# Interface edits in an antibody Fv modelled against an ester cyclase

The target was the ester cyclase of *Mycolicibacterium fortuitum*.

Target sequence: MPPKVVDWMSSFMRAFPDMQHRPFQILADDDQAAFLIEITGNHTGSLALSDGNVLPPTGRALKLTISEFWKFTEGKVSEYRVIYDRIEFLAQIGIDAVPAAQ

Starting Fv, numbered sequentially along each chain: VH: QVQLQQSGAELVRPGTSVKVSCKASGYEFTNHNMEWIKQRPGQGLEWIGVIKPHLDDINYNEKFRVKATLTADKSSSTAYMQLSSLTSDDSAVYFCARSIFDYWGQGTLVTVSA VL: DIVMTQAAPSVPVTPGESVSISCRSSKSVLLYFGFSQLFWFLQRPGQSPQVLIYRVSERASGVPDRFSGSGSGTAFTLRISRVEAEDVGVYYCMQYINTQGTFGSGTRLEIK

Predicted complex (target, then binder):
Amino acid sequence: MPPKVVDWMSSFMRAFPDMQHRPFQILADDDQAAFLIEITGNHTGSLALSDGNVLPPTGRALKLTISEFWKFTEGKVSEYRVIYDRIEFLAQIGIDAVPAAQ
Amino acid sequence: QVQLQQSGAELVRPGTSVKVSCKASGYEFTNHNMEWIKQRPGQGLEWIGVIKPHLDDINYNEKFRVKATLTADKSSSTAYMQLSSLTSDDSAVYFCARSIFDYWGQGTLVTVSA
Amino acid sequence: DIVMTQAAPSVPVTPGESVSISCRSSKSVLLYFGFSQLFWFLQRPGQSPQVLIYRVSERASGVPDRFSGSGSGTAFTLRISRVEAEDVGVYYCMQYINTQGTFGSGTRLEIK
């Protein structure tokens, strides 16, 4: 795993210590794979936000579908991409990320 | 103080069912998942499954998917495990544990006697 | 289908000495979301299990720093420095990945 991916994942695992991943669609080739994954977890740890602030535990549950793309080099993950609905993620933990429209 | 209090020992006949309870106190019940674990006498631990009360979601060890049924009652902060079609292989101590296994119930002995 | 193997069913130790307990998975356990959910538990006689280590190397609250976990891939180790009488019991590793938990067979720690 690339170091930046490890750091990013560590912050999520601290915020959702019970996080679980359940892949339900997998497409693979010789050196790459794509996944649809259901993730669940309870927000019982502190969450570091991108602006440097820390959100205290909310106790809210997360249930989100994400997609991941992996590339392999010499049998190891050399590239990791995750795509998810960040607005839905923030809404589930009680943060309104959409500005009010007028 | 977090506590998981399990129901008392059960002596039951083969072919019947039994329901074990695990009452949680000292925390918000829906903020954590509940895990169930089997231990036969003098044997190791086997993971049965997990119920996620906030999501009403359940995952089983495939070995137990027919044997065990996990439920939860949010209003009483109580998780349940029902074991069906009991055989002597089901004789064991059964534990509940909160995610991430930081608190455990005291265990419930189930004895299936012919 | 992952099998967790603890090759030593028991390990004798003299109080004050250090010991290592090994756990091996049947397949390399690369983090699916980036991290292995590998736990170590202690079950003292007549008691419920208690968590010692989660995520390979992170000590649970209240666990003394003489307990440490390490490992990667298929091989994991719990090290106990300066063993005390209260450390007697059975030690289990457990992998919790892809929404499935699998315990190791257990290693009994015995004081000489």

All structures and binding outcomes described here were computed predictions rather than measurements.

## 1. Heavy H54I and light Q37L

Heavy His54 in CDR-H2 rested against target Ala61, while light Gln37 in CDR-L1 grazed target Met13, Pro17 and Met19. Making both aliphatic was predicted to diminish binding severely. The variant could not be placed reliably on the target, leaving no contacts to explain the loss.

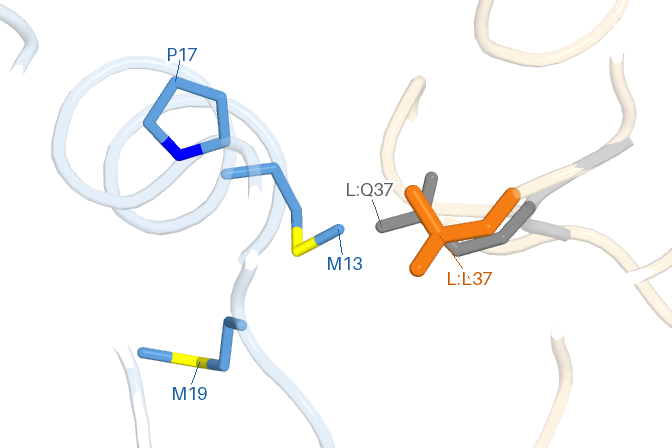
Light Q37L overlaid on the earlier pose, with the old side chain gray, the new one orange, and target Met13, Pro17 and Met19 blue. Here and below, any dashes link polar atoms that lie close in one sampled model; the text follows the consensus of the predictions, so the two can differ.

## 2. Heavy D57T, light R55Y and light T99A

Heavy Asp57 lay at the edge of target Lys63, light Arg55 in CDR-L2 brushed target Met13 and Pro17, and light Thr99 in CDR-L3 packed against target Gln20. The variant scored far below the starting design and gave no dependable pose. Two charges and a hydroxyl had been removed, any of which might have mattered.

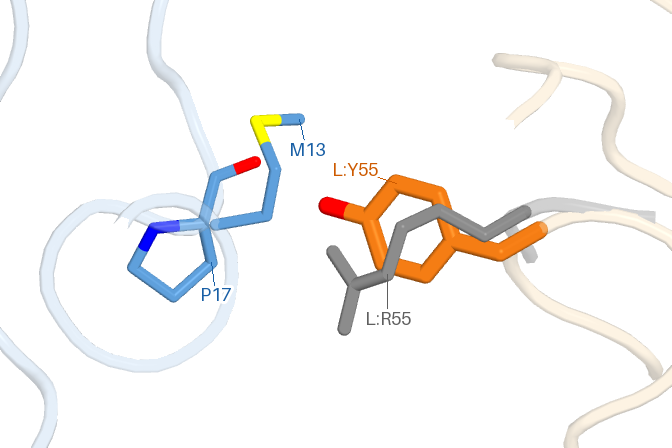
Light R55Y overlaid on the earlier pose, beside target Met13 and Pro17.

## 3. Light Y32F and light N98Y

Light Tyr32 in CDR-L1 lay against target His21, Pro23 and Trp70, whereas light Asn98 in CDR-L3 only skimmed target His21, Arg22 and Pro23. The predicted effect was positive, and the variant became the running best.

Light Phe32 kept the tyrosine's partners and added target Phe35, Ile37 and Glu68, perhaps because a ring without a hydroxyl was easier to bury among these largely nonpolar strand residues. Light Tyr98 met target Pro23 and formed a backbone hydrogen bond to target Gln20, so either edit could have contributed. Light Phe35 meanwhile lost contact with target Val6 and Ser10.

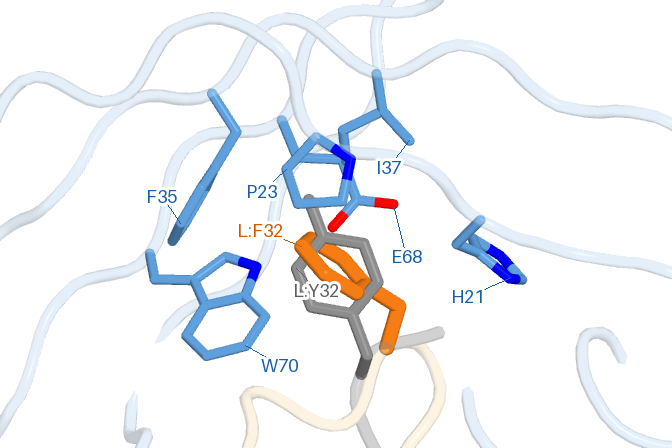
Light Y32F among target His21, Pro23, Phe35, Ile37, Glu68 and Trp70.

## 4. Light L31Y and light T99Q

Light Leu31 in CDR-L1 scarcely reached target Trp70, and light Thr99 held target Gln20 through packing and a backbone hydrogen bond. The pair was predicted to impair binding and was dropped. Light Tyr31 found no stable partner, while light Gln99 preserved both interactions, so the contacts offered no clear cause.

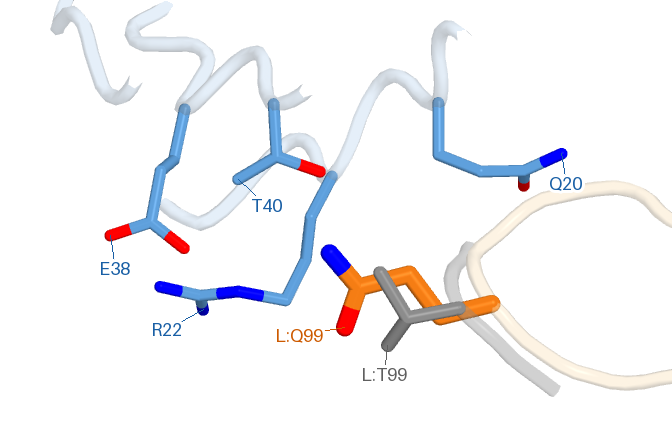
Light T99Q with target Gln20, Arg22, Glu38 and Thr40.

## 5. Light Y96N and light T99G

Both edits shortened CDR-L3 residues that made backbone hydrogen bonds to target Gln20. The result was a predicted loss. Neither replacement kept its bond, light Tyr98 also lost its bond to Gln20, and heavy Ser99 lost one to target Asp18. Heavy Lys52 gained a bond to Gln20 but approached the like charge of target Arg22. The smaller residues, particularly the flexible glycine, may have loosened the loop from the target strand.

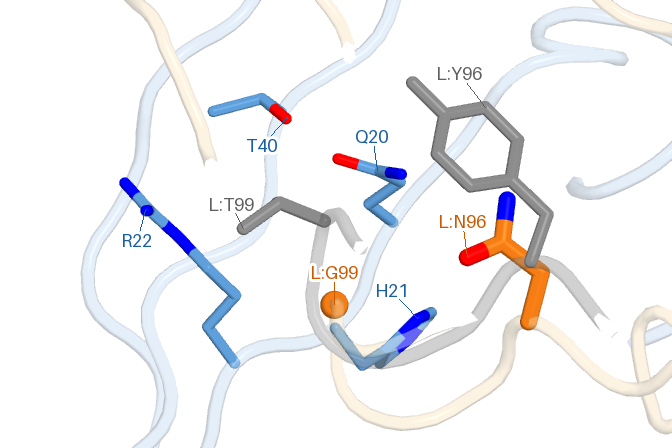
Light T99G and Y96N near target Gln20, His21, Arg22 and Thr40.

## 6. Heavy N31L, heavy S99G and light F33I

Heavy Asn31 in CDR-H1 contacted target Gly59, heavy Ser99 in CDR-H3 hydrogen-bonded to target Asp18, and light Phe33 in CDR-L1 sat against target Met9 and His21. The predicted effect was strongly negative, and no trustworthy complex emerged. Exchanging a flat ring for branched isoleucine may have spoiled packing, although the heavy edits could equally have been responsible.

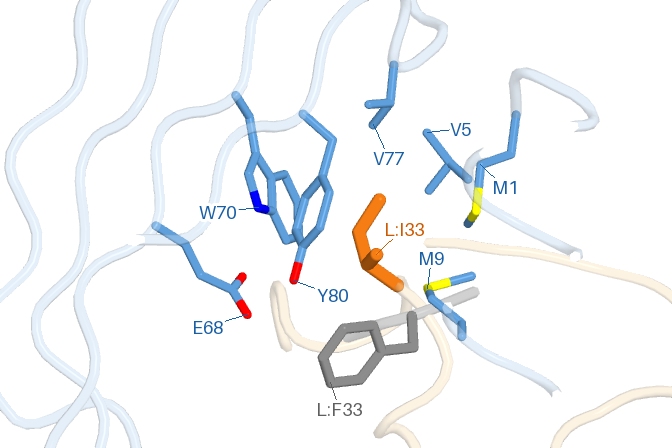
Light F33I amid target residues including Met9, Trp70 and Tyr80.

## 7. Heavy N33I, heavy L55I and heavy S99Q

Heavy Asn33 in CDR-H1 and heavy Ser99 hydrogen-bonded to target Asn42 and Asp18, respectively, while heavy Leu55 in CDR-H2 covered target Ala61 and Lys63. This variant scored far below the running best, and its placement was uncertain. An isoleucine side chain cannot reproduce asparagine's hydrogen bond, which offered one plausible cause among the three edits.

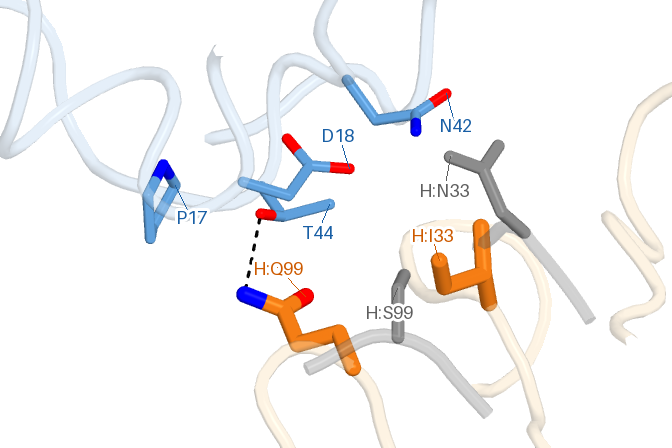
Heavy S99Q and N33I with target Pro17, Asp18, Asn42 and Thr44.

## 8. Light L31Y, light Y96R and light Y98N

Light Leu31 had only marginal contact with target Trp70. Light Tyr96 and Tyr98 made backbone hydrogen bonds to target Gln20, and Tyr98 also touched target Pro23. Together the edits were predicted to improve binding, and all were carried forward, restoring the original light Asn98.

Light Arg96 retained the backbone bond and added packing and further hydrogen bonding to Gln20, while light Tyr31 settled against target His21. Arginine's reach and donor groups probably suited the glutamine amide, though no edit was isolated. The gains apparently outweighed weaker contact at light position 98 and the loss of heavy Ser99's bond to target Asp18.

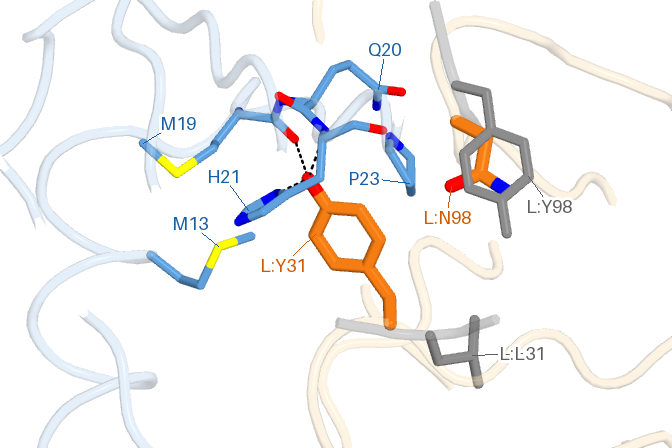
Light Y98N and L31Y beside target Met13, Met19, Gln20, His21 and Pro23.

## 9. Light F32K and light R96A

Light Phe32 nestled among target His21, Ile37, Glu68 and Trp70, and light Arg96 was bonded to target Gln20. A large predicted loss followed, with no reliable binding geometry. Lysine would probably be costly to bury in that mostly hydrophobic patch, even near a glutamate, and alanine lacked arginine's side-chain donors.

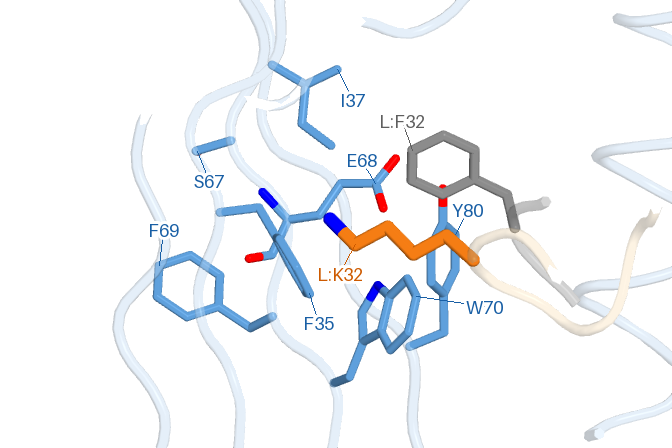
Light F32K overlaid on the earlier pose, near target Phe35, Ile37, Glu68 and Trp70.

## 10. Light F35Y, light R55K and light N98T

Light Phe35 in CDR-L1 lay along the target helix at Val6, Met9, Ser10 and Met13. Light Arg55 grazed target Met13 and Pro17, and light Asn98 grazed target Gln20, His21 and Pro23. The combination was predicted to impair binding greatly.

Light Tyr35 kept Met9 and hydrogen-bonded to target Glu68 and Tyr80, light Thr98 met Pro23, and light Lys55 came near the positive charge of target Arg14. Light Arg96 lost its bonds to Gln20, and heavy Asp57 its salt bridge to target Lys63. The new hydrogen bonds thus seemed to come with a rearrangement that sacrificed established ones.

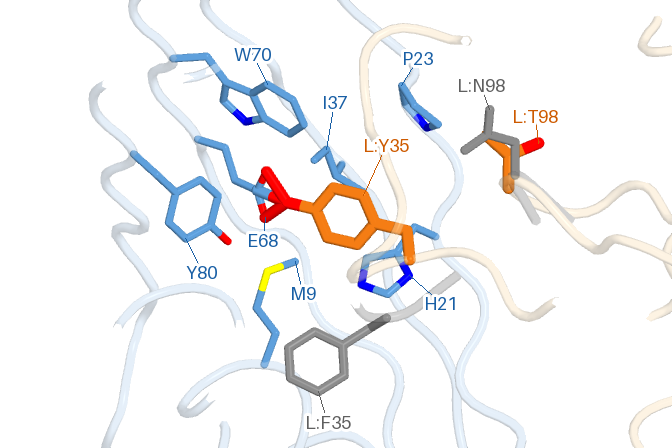
Light F35Y and N98T near target Met9, Pro23, Glu68 and Tyr80, with the old binder overlaid on the new pose.

## 11. Heavy H32V and light I97Q

Heavy His32 in CDR-H1 leaned on target Thr44, whereas light Ile97 in CDR-L3 hardly touched target Gln20. The variant scored far below the running best and had no well-defined pose. Valine may have been too short to reach Thr44, or Ile97 may have supported its own loop.

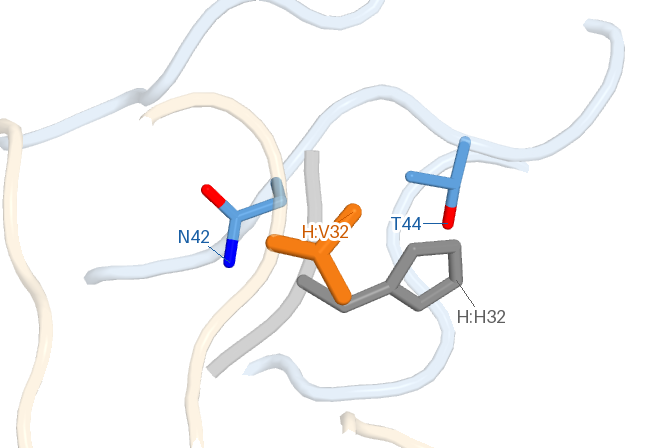
Heavy H32V beside target Asn42 and Thr44.

## 12. Heavy N31H, heavy I100V and light Y31R

Heavy Asn31 contacted target Gly59, heavy Ile100 in CDR-H3 spanned target Pro17 and Asp18, and light Tyr31 rested on target His21. These edits were predicted to diminish binding sharply.

Heavy His31 kept Gly59, but the shorter heavy Val100 lost Pro17, and light Arg31 merely brushed target Trp70. Light Arg96 and Thr99 both lost their hydrogen bonds to target Gln20, which likely cost more than new packing by light Phe33 and Arg55 could recover.

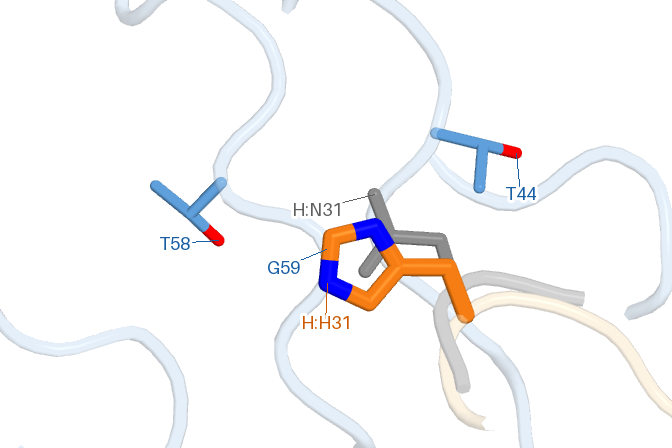
Heavy N31H with target Thr44, Thr58 and Gly59.

## 13. Heavy L55N and light F33T

Heavy Leu55 packed across target Thr40, Ala61 and Lys63, and light Phe33 against target Met1, Trp70, Val77 and Tyr80. The predicted effect of the two polar replacements was negative. Heavy Asn55 made no persistent contact, and light Thr33 only skimmed target His21. Lost hydrophobic packing was the likely cause, despite a new hydrogen bond from light Gln37 to the backbone of target Met19.

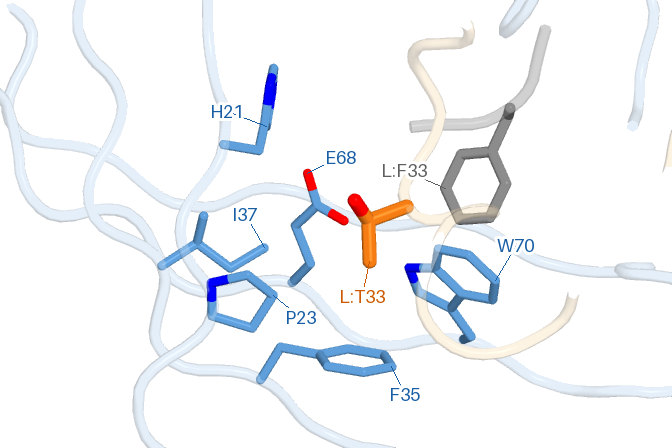
Light F33T near target His21, Pro23 and Trp70, with the old binder overlaid on the new pose.

## 14. Light T99Q

Light Thr99 made a backbone hydrogen bond to target Gln20 and lay against target Arg22. Replacing it with glutamine left predicted binding essentially unchanged, and the edit was not retained. Light Gln99 kept both interactions, adding packing with Gln20 and a hydrogen bond to target Thr40. The cost of desolvating and ordering a longer polar side chain may have cancelled these additions.

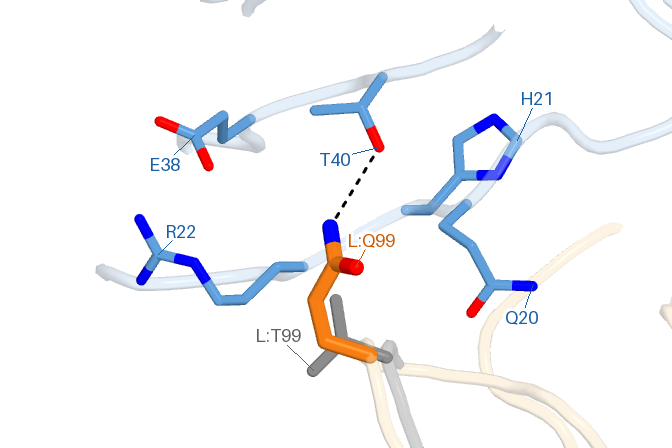
Light T99Q among target Gln20, His21, Arg22, Glu38 and Thr40.

## 15. Heavy H54G

Heavy His54 rested against target Arg60 and Ala61. Removing its side chain was predicted to boost binding, and this variant became the running best. Heavy Gly54 kept only a glancing contact with Ala61, but light Phe32 gained target Pro23 and light Phe33 gained target Met9. Reduced bulk or greater backbone freedom in CDR-H2 may have let the whole Fv seat more favorably.

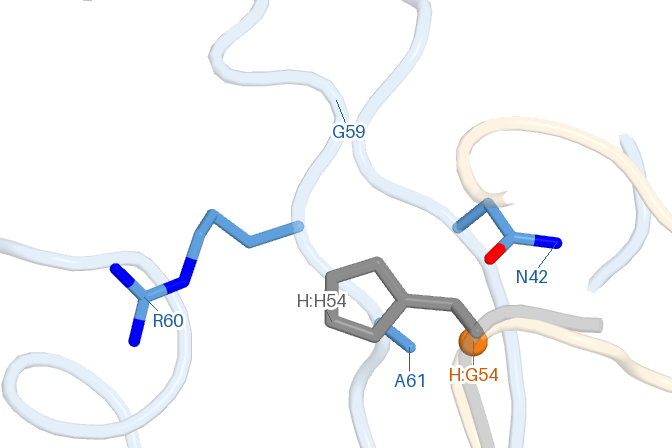
Heavy H54G beside target Asn42, Gly59, Arg60 and Ala61.

## 16. Light F33Y and light F35K

Light Phe33 contacted target Met9 and Tyr80, while light Phe35 covered target Met9, Ser10 and Met13. The variant scored about level with the running best and was not adopted. Light Tyr33 kept Met9, light Lys35 had no lasting partner, and light Phe32 lost target Ile37. The contacts did not explain why this loss of packing was tolerated.

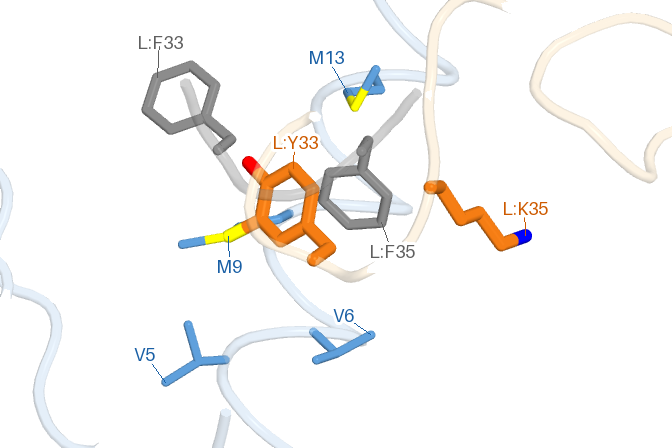
Light F33Y and F35K near target Val5, Val6, Met9 and Met13, with the old binder overlaid on the new pose.

## The resulting design and the target's preferences

The best design was variant 15, which carried heavy H54G with light L31Y, Y32F and Y96R. It scored far above the starting design, and its interface was predicted with confidence.

Final sequence: VH: QVQLQQSGAELVRPGTSVKVSCKASGYEFTNHNMEWIKQRPGQGLEWIGVIKPGLDDINYNEKFRVKATLTADKSSSTAYMQLSSLTSDDSAVYFCARSIFDYWGQGTLVTVSA VL: DIVMTQAAPSVPVTPGESVSISCRSSKSVLYFFGFSQLFWFLQRPGQSPQVLIYRVSERASGVPDRFSGSGSGTAFTLRISRVEAEDVGVYYCMQRINTQGTFGSGTRLEIK

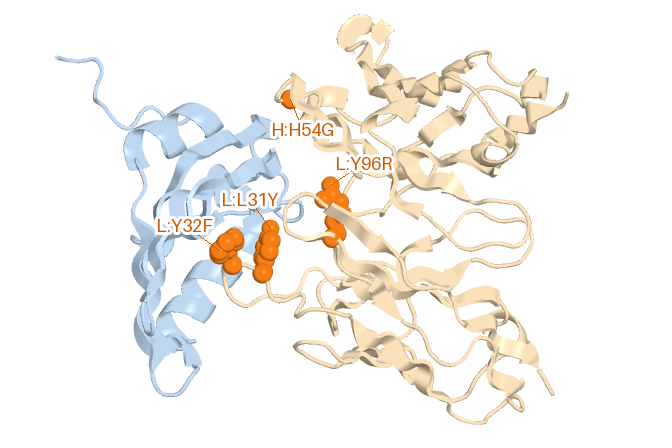
The final complex, with the target pale blue, the binder pale orange, and side chains that differ from the start as orange spheres.

In the light chain, the predictions favored an aromatic CDR-L1: Tyr31 against target Gln20 and His21, Phe32 in the patch around target Phe35, Ile37 and Trp70, and a ring at position 33 against target Met9. Light Phe35 covered the target helix but appeared replaceable in one pairing. They also favored CDR-L3 hydrogen bonding to target Gln20, through light Arg96 and backbone bonds at positions 98 and 99.

In the heavy chain, the favored arrangement placed glycine at position 54, the only edit to give a predicted gain alone, beside hydrophobic Leu55 on target Thr40, Ala61 and Lys63. Heavy Asn33, Lys52 and Asp57 supplied polar partners for target Asn42, Thr40 and Lys63, respectively, while heavy His32 covered target Thr44 and heavy Ile100 covered target Pro17 and Asp18.

The predictions disfavored removing the rings at light positions 31 to 33, shrinking light residues 96 and 99, and making heavy Asn33 or light Gln37 aliphatic, although each caution came from combined edits. Extra hydrogen bonds did not ensure a predicted gain, and variants in which light Arg96 lost its hold on target Gln20 fared poorly.